The target is an Hpt domain-containing protein from Roseibium, and the sequence used may represent just one of its domains.

Target sequence: MSLSKLDVLIAHHCETLKEMMNELTKLYRQGSSSGLPDAHTMGVLHKIKGSSGTIGFMNVNAAAASLEALLQASAANGWERDAYRCEIEKHLMSLENLVREIRPEQSSLFGRKI

Starting minibinder, 64 residues: MSFSLANSFARYYRLLSEIYYAVVEEEREGSGKKKKKKKKKIKEELALVKKLMSKFLKYYLYDA

The two are predicted to dock like this:
């Protein structure tokens, strides 16, 4: 069964998402473990969240939104090094695992005839 | 941002454009002869593609 043009776009999004995830991980590791990550790092996370929701990867959207909320809450309350750092890393790993195992068929748009 | 990521976004836009023009061509070919149900489907497809293009431009600009 041949893929529609939309299915090809969804598959390409999976590869772009892996690249964005690699960038997010690198930026997080390079940044401080205190405070909100810089605007560029948060921007990459926002792109993962927004683009994934738009192309129909709702699990990735939700995981990225949870991480974003945690980072914002950590900054608002001041970072406690061990407590927030460990929880942030758990959320980051969860998101990374979802992205690593991403398949085009998981998109709510997959299989549309366009 | 990285060269690889910028290249991925450019390819994303190219694929979206191909989808857009395919749907527009389908609409043009079907004018005046299509059943109401097929016209509604094409209109929904066009709306979806326009939404994707708009959201993509938003995310691409944040990469600059």
């Amino acid at each position: 069964m041949s893929l529609s043009k939309l299915d090809v776009l969804i598959a390409h999004h999976c590869e772009t998402l892996k690249e964005m995830m690699n960038e997010l991980t690198k930026l997080y590791r390079q940044g401080s473990s205190s405070g909100l990550p810089d605007a560029h790092t948060m921007g990459v996370l926002h792109k993962i969240k927004g683009s994934s929701g738009t192309i129909g990867f709702m699990n990735v959207n939700a995981a990225a939104a949870s991480l974003e909320a945690l980072l914002q809450a950590s900054a608002a309350n001041g970072w406690e090094r061990d407590a927030y750092r460990c929880e942030i890393e758990k959320h980051l790993m969860s998101l990374e695992n979802l992205v690593r195992e991403i398949r085009p068929e998981q998109s709510s748009l997959f299989g549309r005839k366009i | 941002m990285s060269f690889s990521l910028a290249n991925s976004f450019a390819r994303y836009y190219r694929l979206l454009s191909e989808i857009y023009y395919a749907v527009v061509e389908e609409e043009r070919e079907g004018s005046g002869k299509k059943k109401k149900k097929k016209k509604k489907k094409i209109k929904e497809e066009l709306a979806l593609v326009k939404k994707l293009m708009s959201k993509f431009l938003k995310y691409y600009l944040y990469d600059a």

The site spans helical target residues from Lys5 to Met20 and from Ala39 to Ile55, together with loop residues Leu109, Arg112, Lys113 and Ile114. All structures and effects come from computation rather than experiment. Each trial mutates the binder and is compared with the incumbent, the best design up to that point. The starting design has no reliably modelled binding mode.

In trial 1, Tyr12→Asn in the binder's first helix is predicted to be strongly advantageous. A defined complex emerges, with Asn12 lying against target Leu9 and His12 and hydrogen-bonding to target Thr16. A short polar side chain plausibly fits where the tyrosine ring was too bulky. This variant becomes the incumbent.

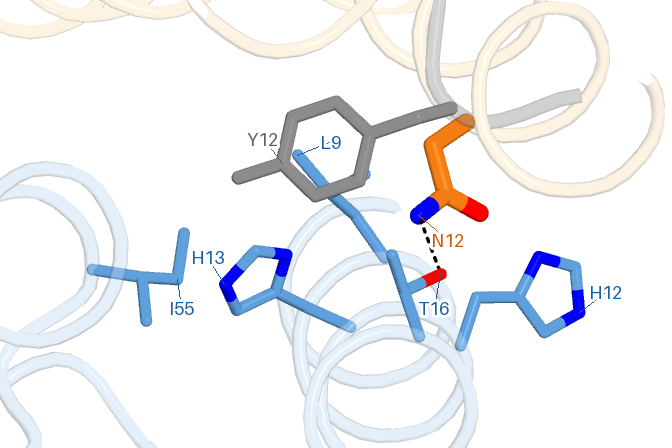
Tyr12→Asn beside target Leu9, His12, His13, Thr16 and Ile55, with the old side chain gray, the new one orange and target residues blue. Dashes in these pictures mark polar contacts in a single prediction; the text goes by what most predictions agree on, which may be fewer bonds.

Trial 2, Leu48→Tyr in the second helix, is expected to hurt. The tyrosine keeps leucine's contact with target Arg112 and adds Ile114, while binder Leu15 shifts from target Val8 to His12. The added contacts do not explain the decline, and Leu48 stays.

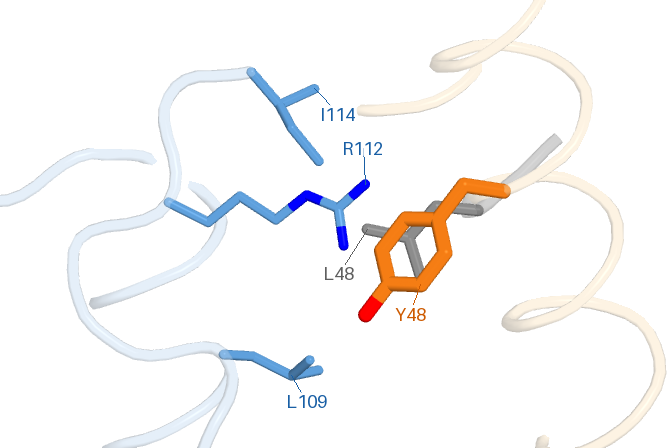
Leu48→Tyr with target Leu109, Arg112 and Ile114.

Trial 3 combines Leu52→Asn and Tyr59→Arg in the second helix, and predicted affinity falls sharply. No dependable binding mode remains. Leu52 had rested against target Thr54 and Leu109, and Tyr59 against Gly50 and Ser51. Polar replacements probably cover these surfaces poorly, although the two effects cannot be separated.

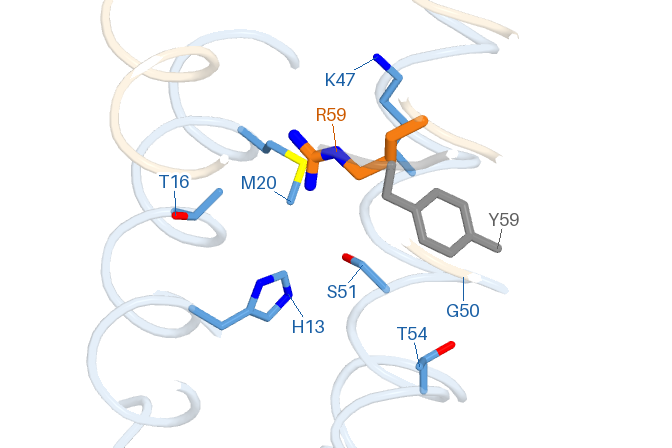
Tyr59→Arg laid onto the earlier design's pose, with target residues including Lys47, Gly50, Ser51 and Thr54.

In trial 4, Glu18→Lys in the first helix is predicted to be tolerated. The glutamate only grazes target Lys5, and the lysine finds no consistent partner. Such marginal contact may explain why reversing the charge matters little. The incumbent stands.

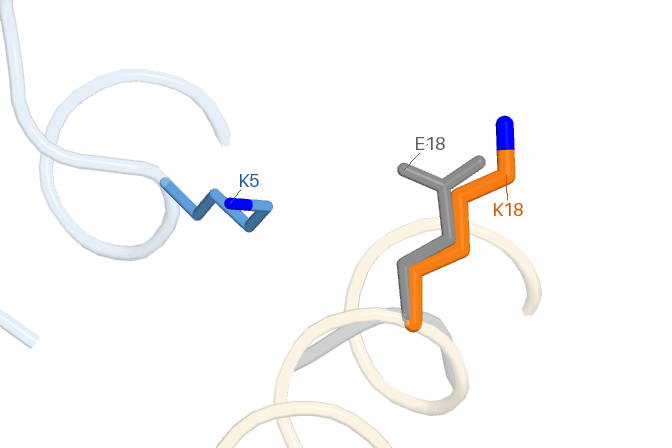
Glu18→Lys near target Lys5.

Trial 5 pairs Ile19→Leu in the first helix with Tyr59→Glu in the second and is predicted to be severely damaging. The complex becomes uncertain. Ile19 had contacted target Lys5, Leu6 and Leu9, and Tyr59 had covered Gly50 and Ser51. Exchanging a ring for a carboxylate is the more drastic change, but leucine's different branching could also contribute.

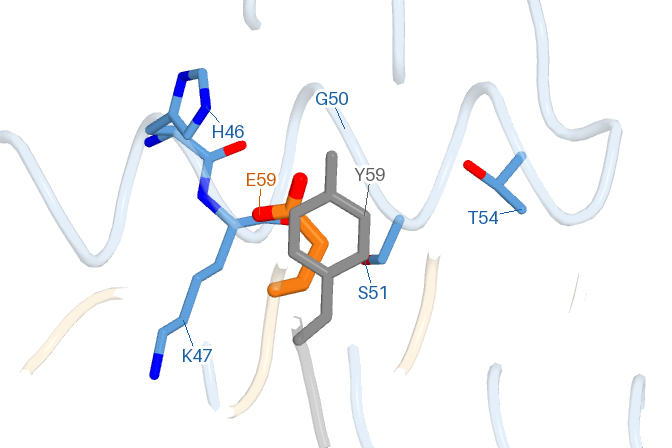
Tyr59→Glu laid onto the earlier design's pose, with target His46, Lys47, Gly50, Ser51 and Thr54.

With Ser4→Lys in trial 6, predicted affinity rises. Near the start of the first helix, serine scarcely reaches target Glu19, whereas lysine lies against it. Greater length and a complementary charge probably help, though this model shows no salt bridge. Despite losing contacts with target Leu6 and Ile114, the variant becomes the incumbent.

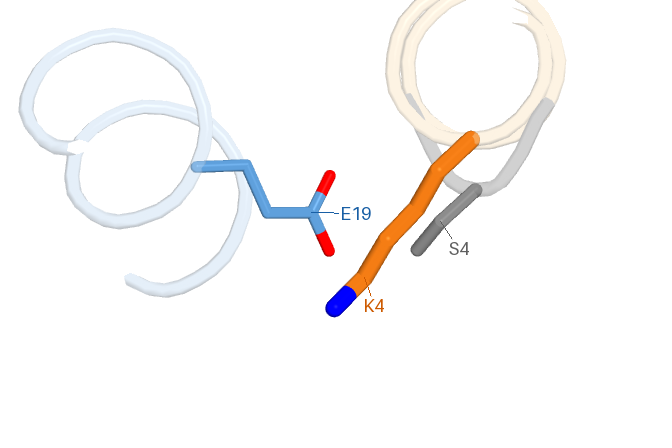
Ser4→Lys beside target Glu19.

Trial 7 introduces Lys55→Met and Phe56→Asp in the second helix and is expected to hurt badly. Methionine preserves the contact with target Thr54, but aspartate abandons the His13, Ser51, Thr54 and Ile55 surface that phenylalanine covered. Binder Ser8 and Asn12 also lose their hydrogen bonds to target Thr16. Removing the ring is the likelier cause, though it is not tested alone.

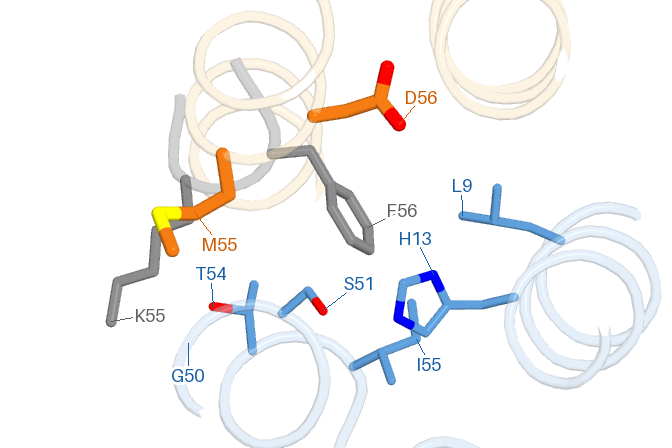
Lys55→Met and Phe56→Asp with target residues including His13, Ser51, Thr54 and Ile55.

In trial 8, Leu48→Trp is predicted to be damaging. The indole extends the contact from target Arg112 to Leu109 and Ile114. As with tyrosine, touching more of this loop brings no predicted benefit, and the contacts leave the penalty unexplained.

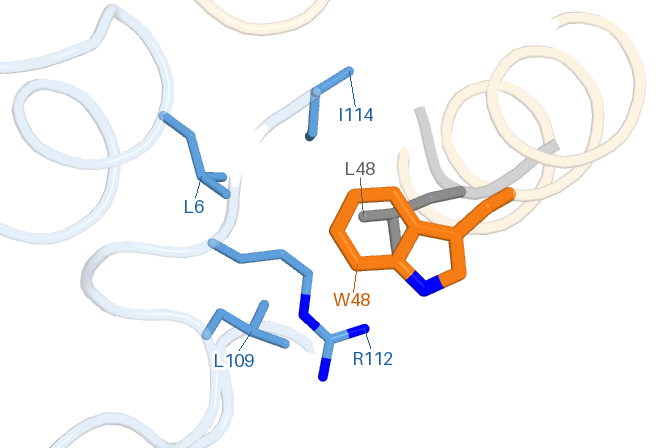
Leu48→Trp with target Leu6, Leu109, Arg112 and Ile114.

Predicted affinity falls steeply in trial 9, which combines Leu48→Val and Tyr60→Glu in the second helix. The binder no longer has a well-defined placement. Leu48 had met target Arg112, while Tyr60 only brushed Lys47. Valine is shorter and less suited to helices, and glutamate removes an aromatic ring, so either could be responsible.

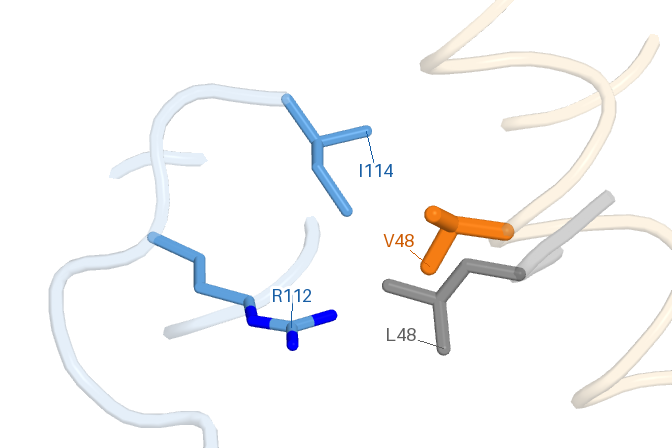
Leu48→Val near target Arg112 and Ile114.

Trial 10, Phe9→Gln in the first helix with Leu52→Arg in the second, is expected to hurt greatly. The modelled binding mode is again unreliable. Phe9 had lain against target Thr16, Met20 and Lys47, and Leu52 against Thr54 and Leu109. Making both hydrophobic contacts polar probably weakens the two helices' hold together.

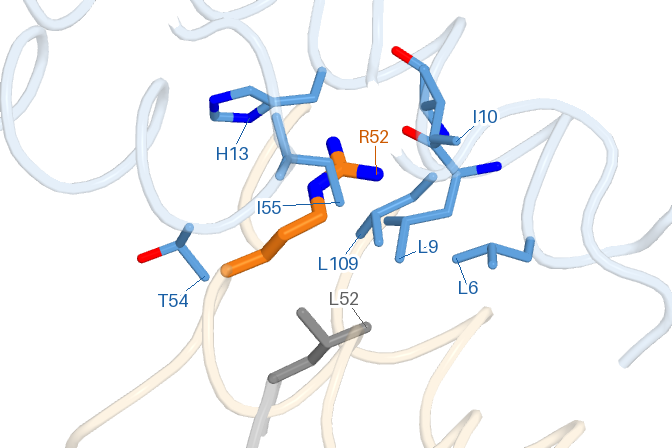
Leu52→Arg laid onto the earlier design's pose, with target residues including Thr54, Ile55 and Leu109.

In trial 11, Arg11→Gln in the first helix and Val49→Gln in the second are predicted to be highly damaging, and no trustworthy complex results. Arg11 had contacted target His12, and Val49 had at most skimmed Ile114. These modest contacts hardly account for so large an effect, which cannot be assigned to either mutation.

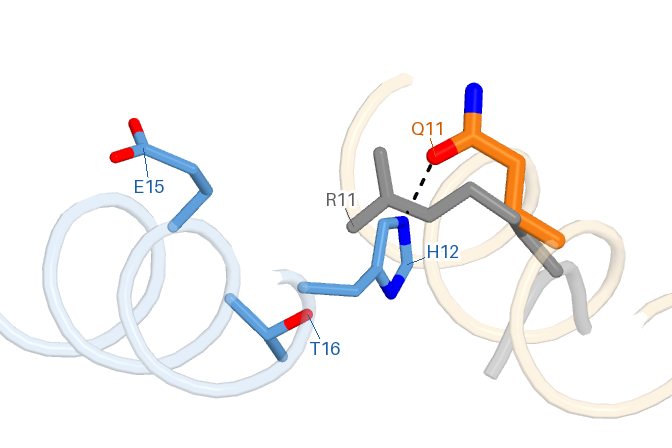
Arg11→Gln near target His12, Glu15 and Thr16.

Trial 12 makes the single mutation Tyr60→Thr, and predicted affinity falls sharply. Tyrosine's slight contact with target Lys47 disappears, which seems too little to explain the result. The ring may support the end of the binder's second helix, or β-branched threonine may distort it. Tyr60 is retained.

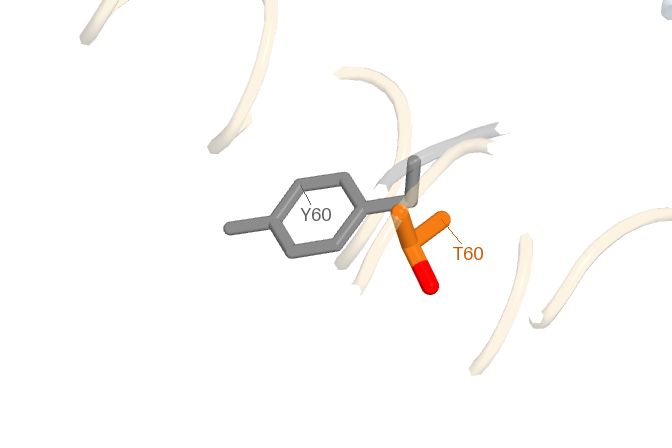
Tyr60→Thr, with no target residue close enough to be drawn.

In trial 13, Phe9→Ile is predicted to be tolerated. Isoleucine only grazes target Thr16 and Met20 and loses Lys47. Meanwhile binder Tyr60 reaches target Met20, and Lys4 forms a salt bridge with target Glu19 as Ser8 loses its hydrogen bond there. These adjustments may offset the smaller side chain. The incumbent keeps Phe9.

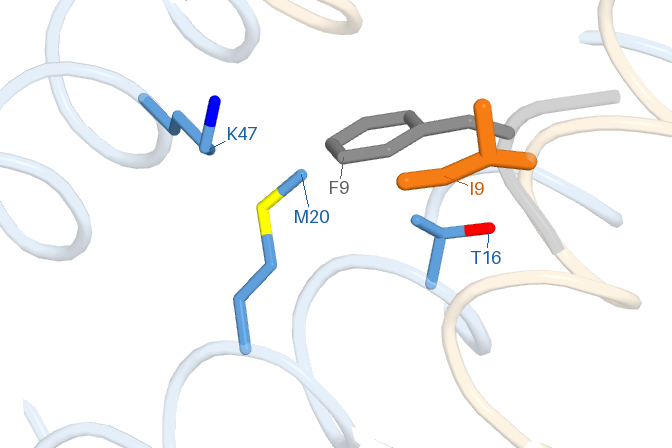
Phe9→Ile with target Thr16, Met20 and Lys47.

Trial 14 combines Glu45→Asp and Phe56→Tyr in the second helix and is expected to help greatly. Aspartate keeps the contact with target Ile114. Tyrosine still covers target His13, Thr54 and Ile55, gives up Ser51 and adds a hydrogen bond to His13. Binder Lys41 also gains a hydrogen bond to the backbone of target Lys113. The new hydroxyl is an attractive explanation, but neither mutation is isolated. Both pass into the new incumbent.

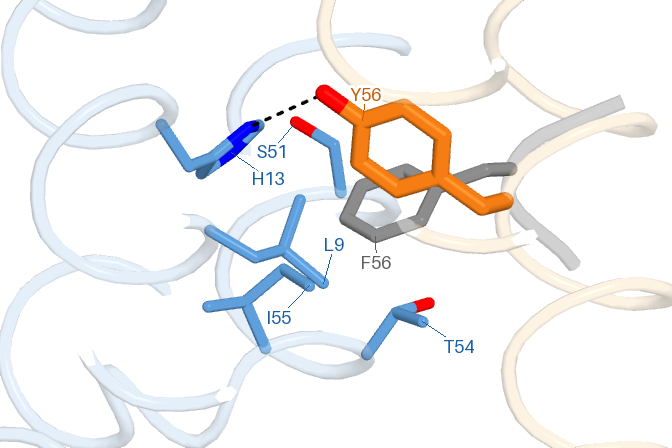
Phe56→Tyr with target Leu9, His13, Ser51, Thr54 and Ile55.

In trial 15, Tyr62→Gly in the binder's terminal loop is predicted to be damaging. The backbone hydrogen bond to target Lys47 survives, but the ring's contacts with Gly43, His46 and Lys47 vanish. Binder Tyr56, Tyr59 and Tyr60 also lose interactions, suggesting that the ring steadies this end of the interface. Tyr62 stays.

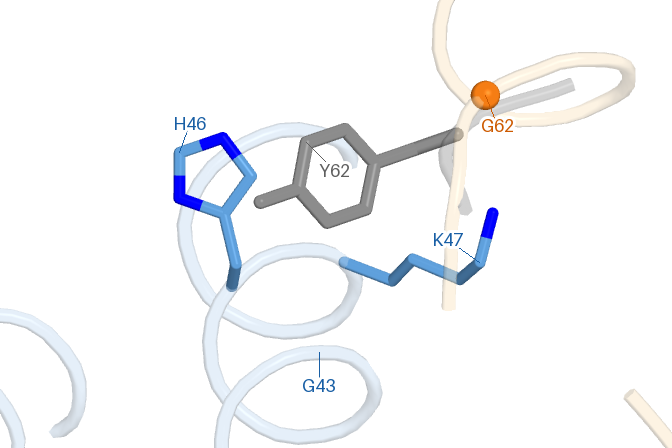
Tyr62→Gly with target Gly43, His46 and Lys47.

Trial 16 applies Leu48→Trp to the current incumbent, where it is predicted to be tolerated. Tryptophan touches target Leu6, Leu109 and Ile114 as well as Arg112. Its cost appears to depend on the surrounding sequence, but the broader contact still yields no gain, and leucine remains.

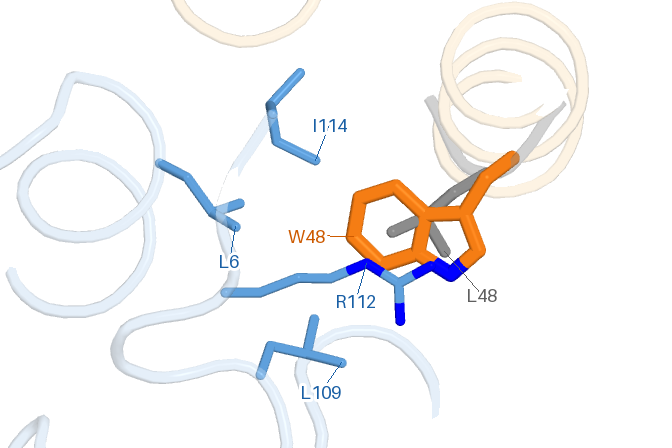
Leu48→Trp with target Leu6, Leu109, Arg112 and Ile114.

With Tyr59→Thr in trial 17, predicted affinity is essentially unchanged. Threonine keeps target Gly50 and Ser51 and lies against Lys47, while the His46 contact and the backbone hydrogen bond to Lys47 are lost. A ring therefore seems dispensable here in this design. The earlier losses with arginine and glutamate may reflect their charge or their accompanying mutations.

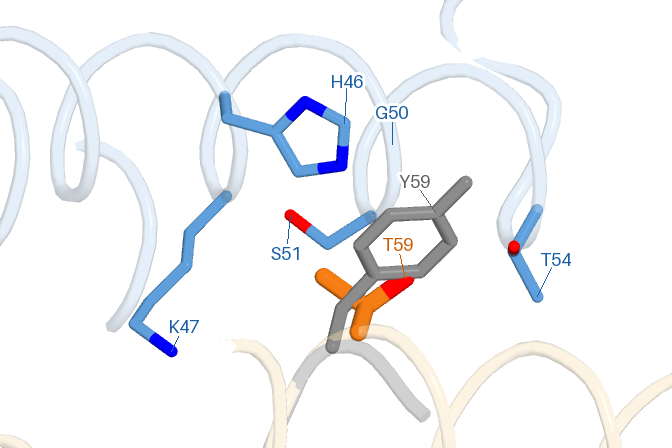
Tyr59→Thr with target His46, Lys47, Gly50, Ser51 and Thr54.

The best design overall is that of trial 14, carrying Ser4→Lys, Tyr12→Asn, Glu45→Asp and Phe56→Tyr. It has a confidently modelled interface and is predicted to bind far better than the start.

Final sequence: MSFKLANSFARNYRLLSEIYYAVVEEEREGSGKKKKKKKKKIKEDLALVKKLMSKYLKYYLYDA

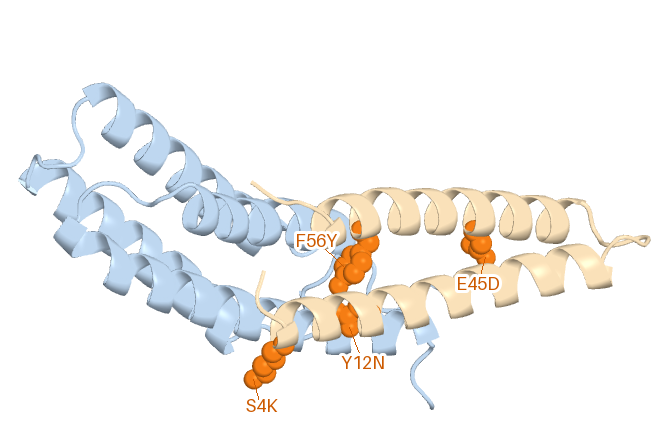
The final complex, with the target pale blue, the binder pale orange and side chains that differ from the start as orange spheres.

The predictions favor two helices that combine hydrophobic coverage with well-placed hydrogen bonds. On the binder's first helix, they favor a small polar Asn12 bonding to target Thr16 and a long, positive Lys4 beside target Glu19. Binder position 9 accepts phenylalanine or isoleucine near target Met20, while Leu15, Leu16 and Ile19 cover the target patch from Lys5 to Leu9.

On the second helix, the favored arrangement has Leu52 against target Thr54 and Leu109, and Tyr56 covering and bonding to target His13, the latter supported only jointly with Asp45. Tyrosines at binder positions 60 and 62 are worth preserving near target Lys47, while position 59 accepts tyrosine or threonine.

The predictions argue against tyrosine at binder position 12, threonine at 60 and glycine at 62, and give no reason to enlarge Leu48. Polar or charged replacements at 9 and 52, and charged ones at 56 and 59, are also best avoided, although that evidence comes only from paired mutations.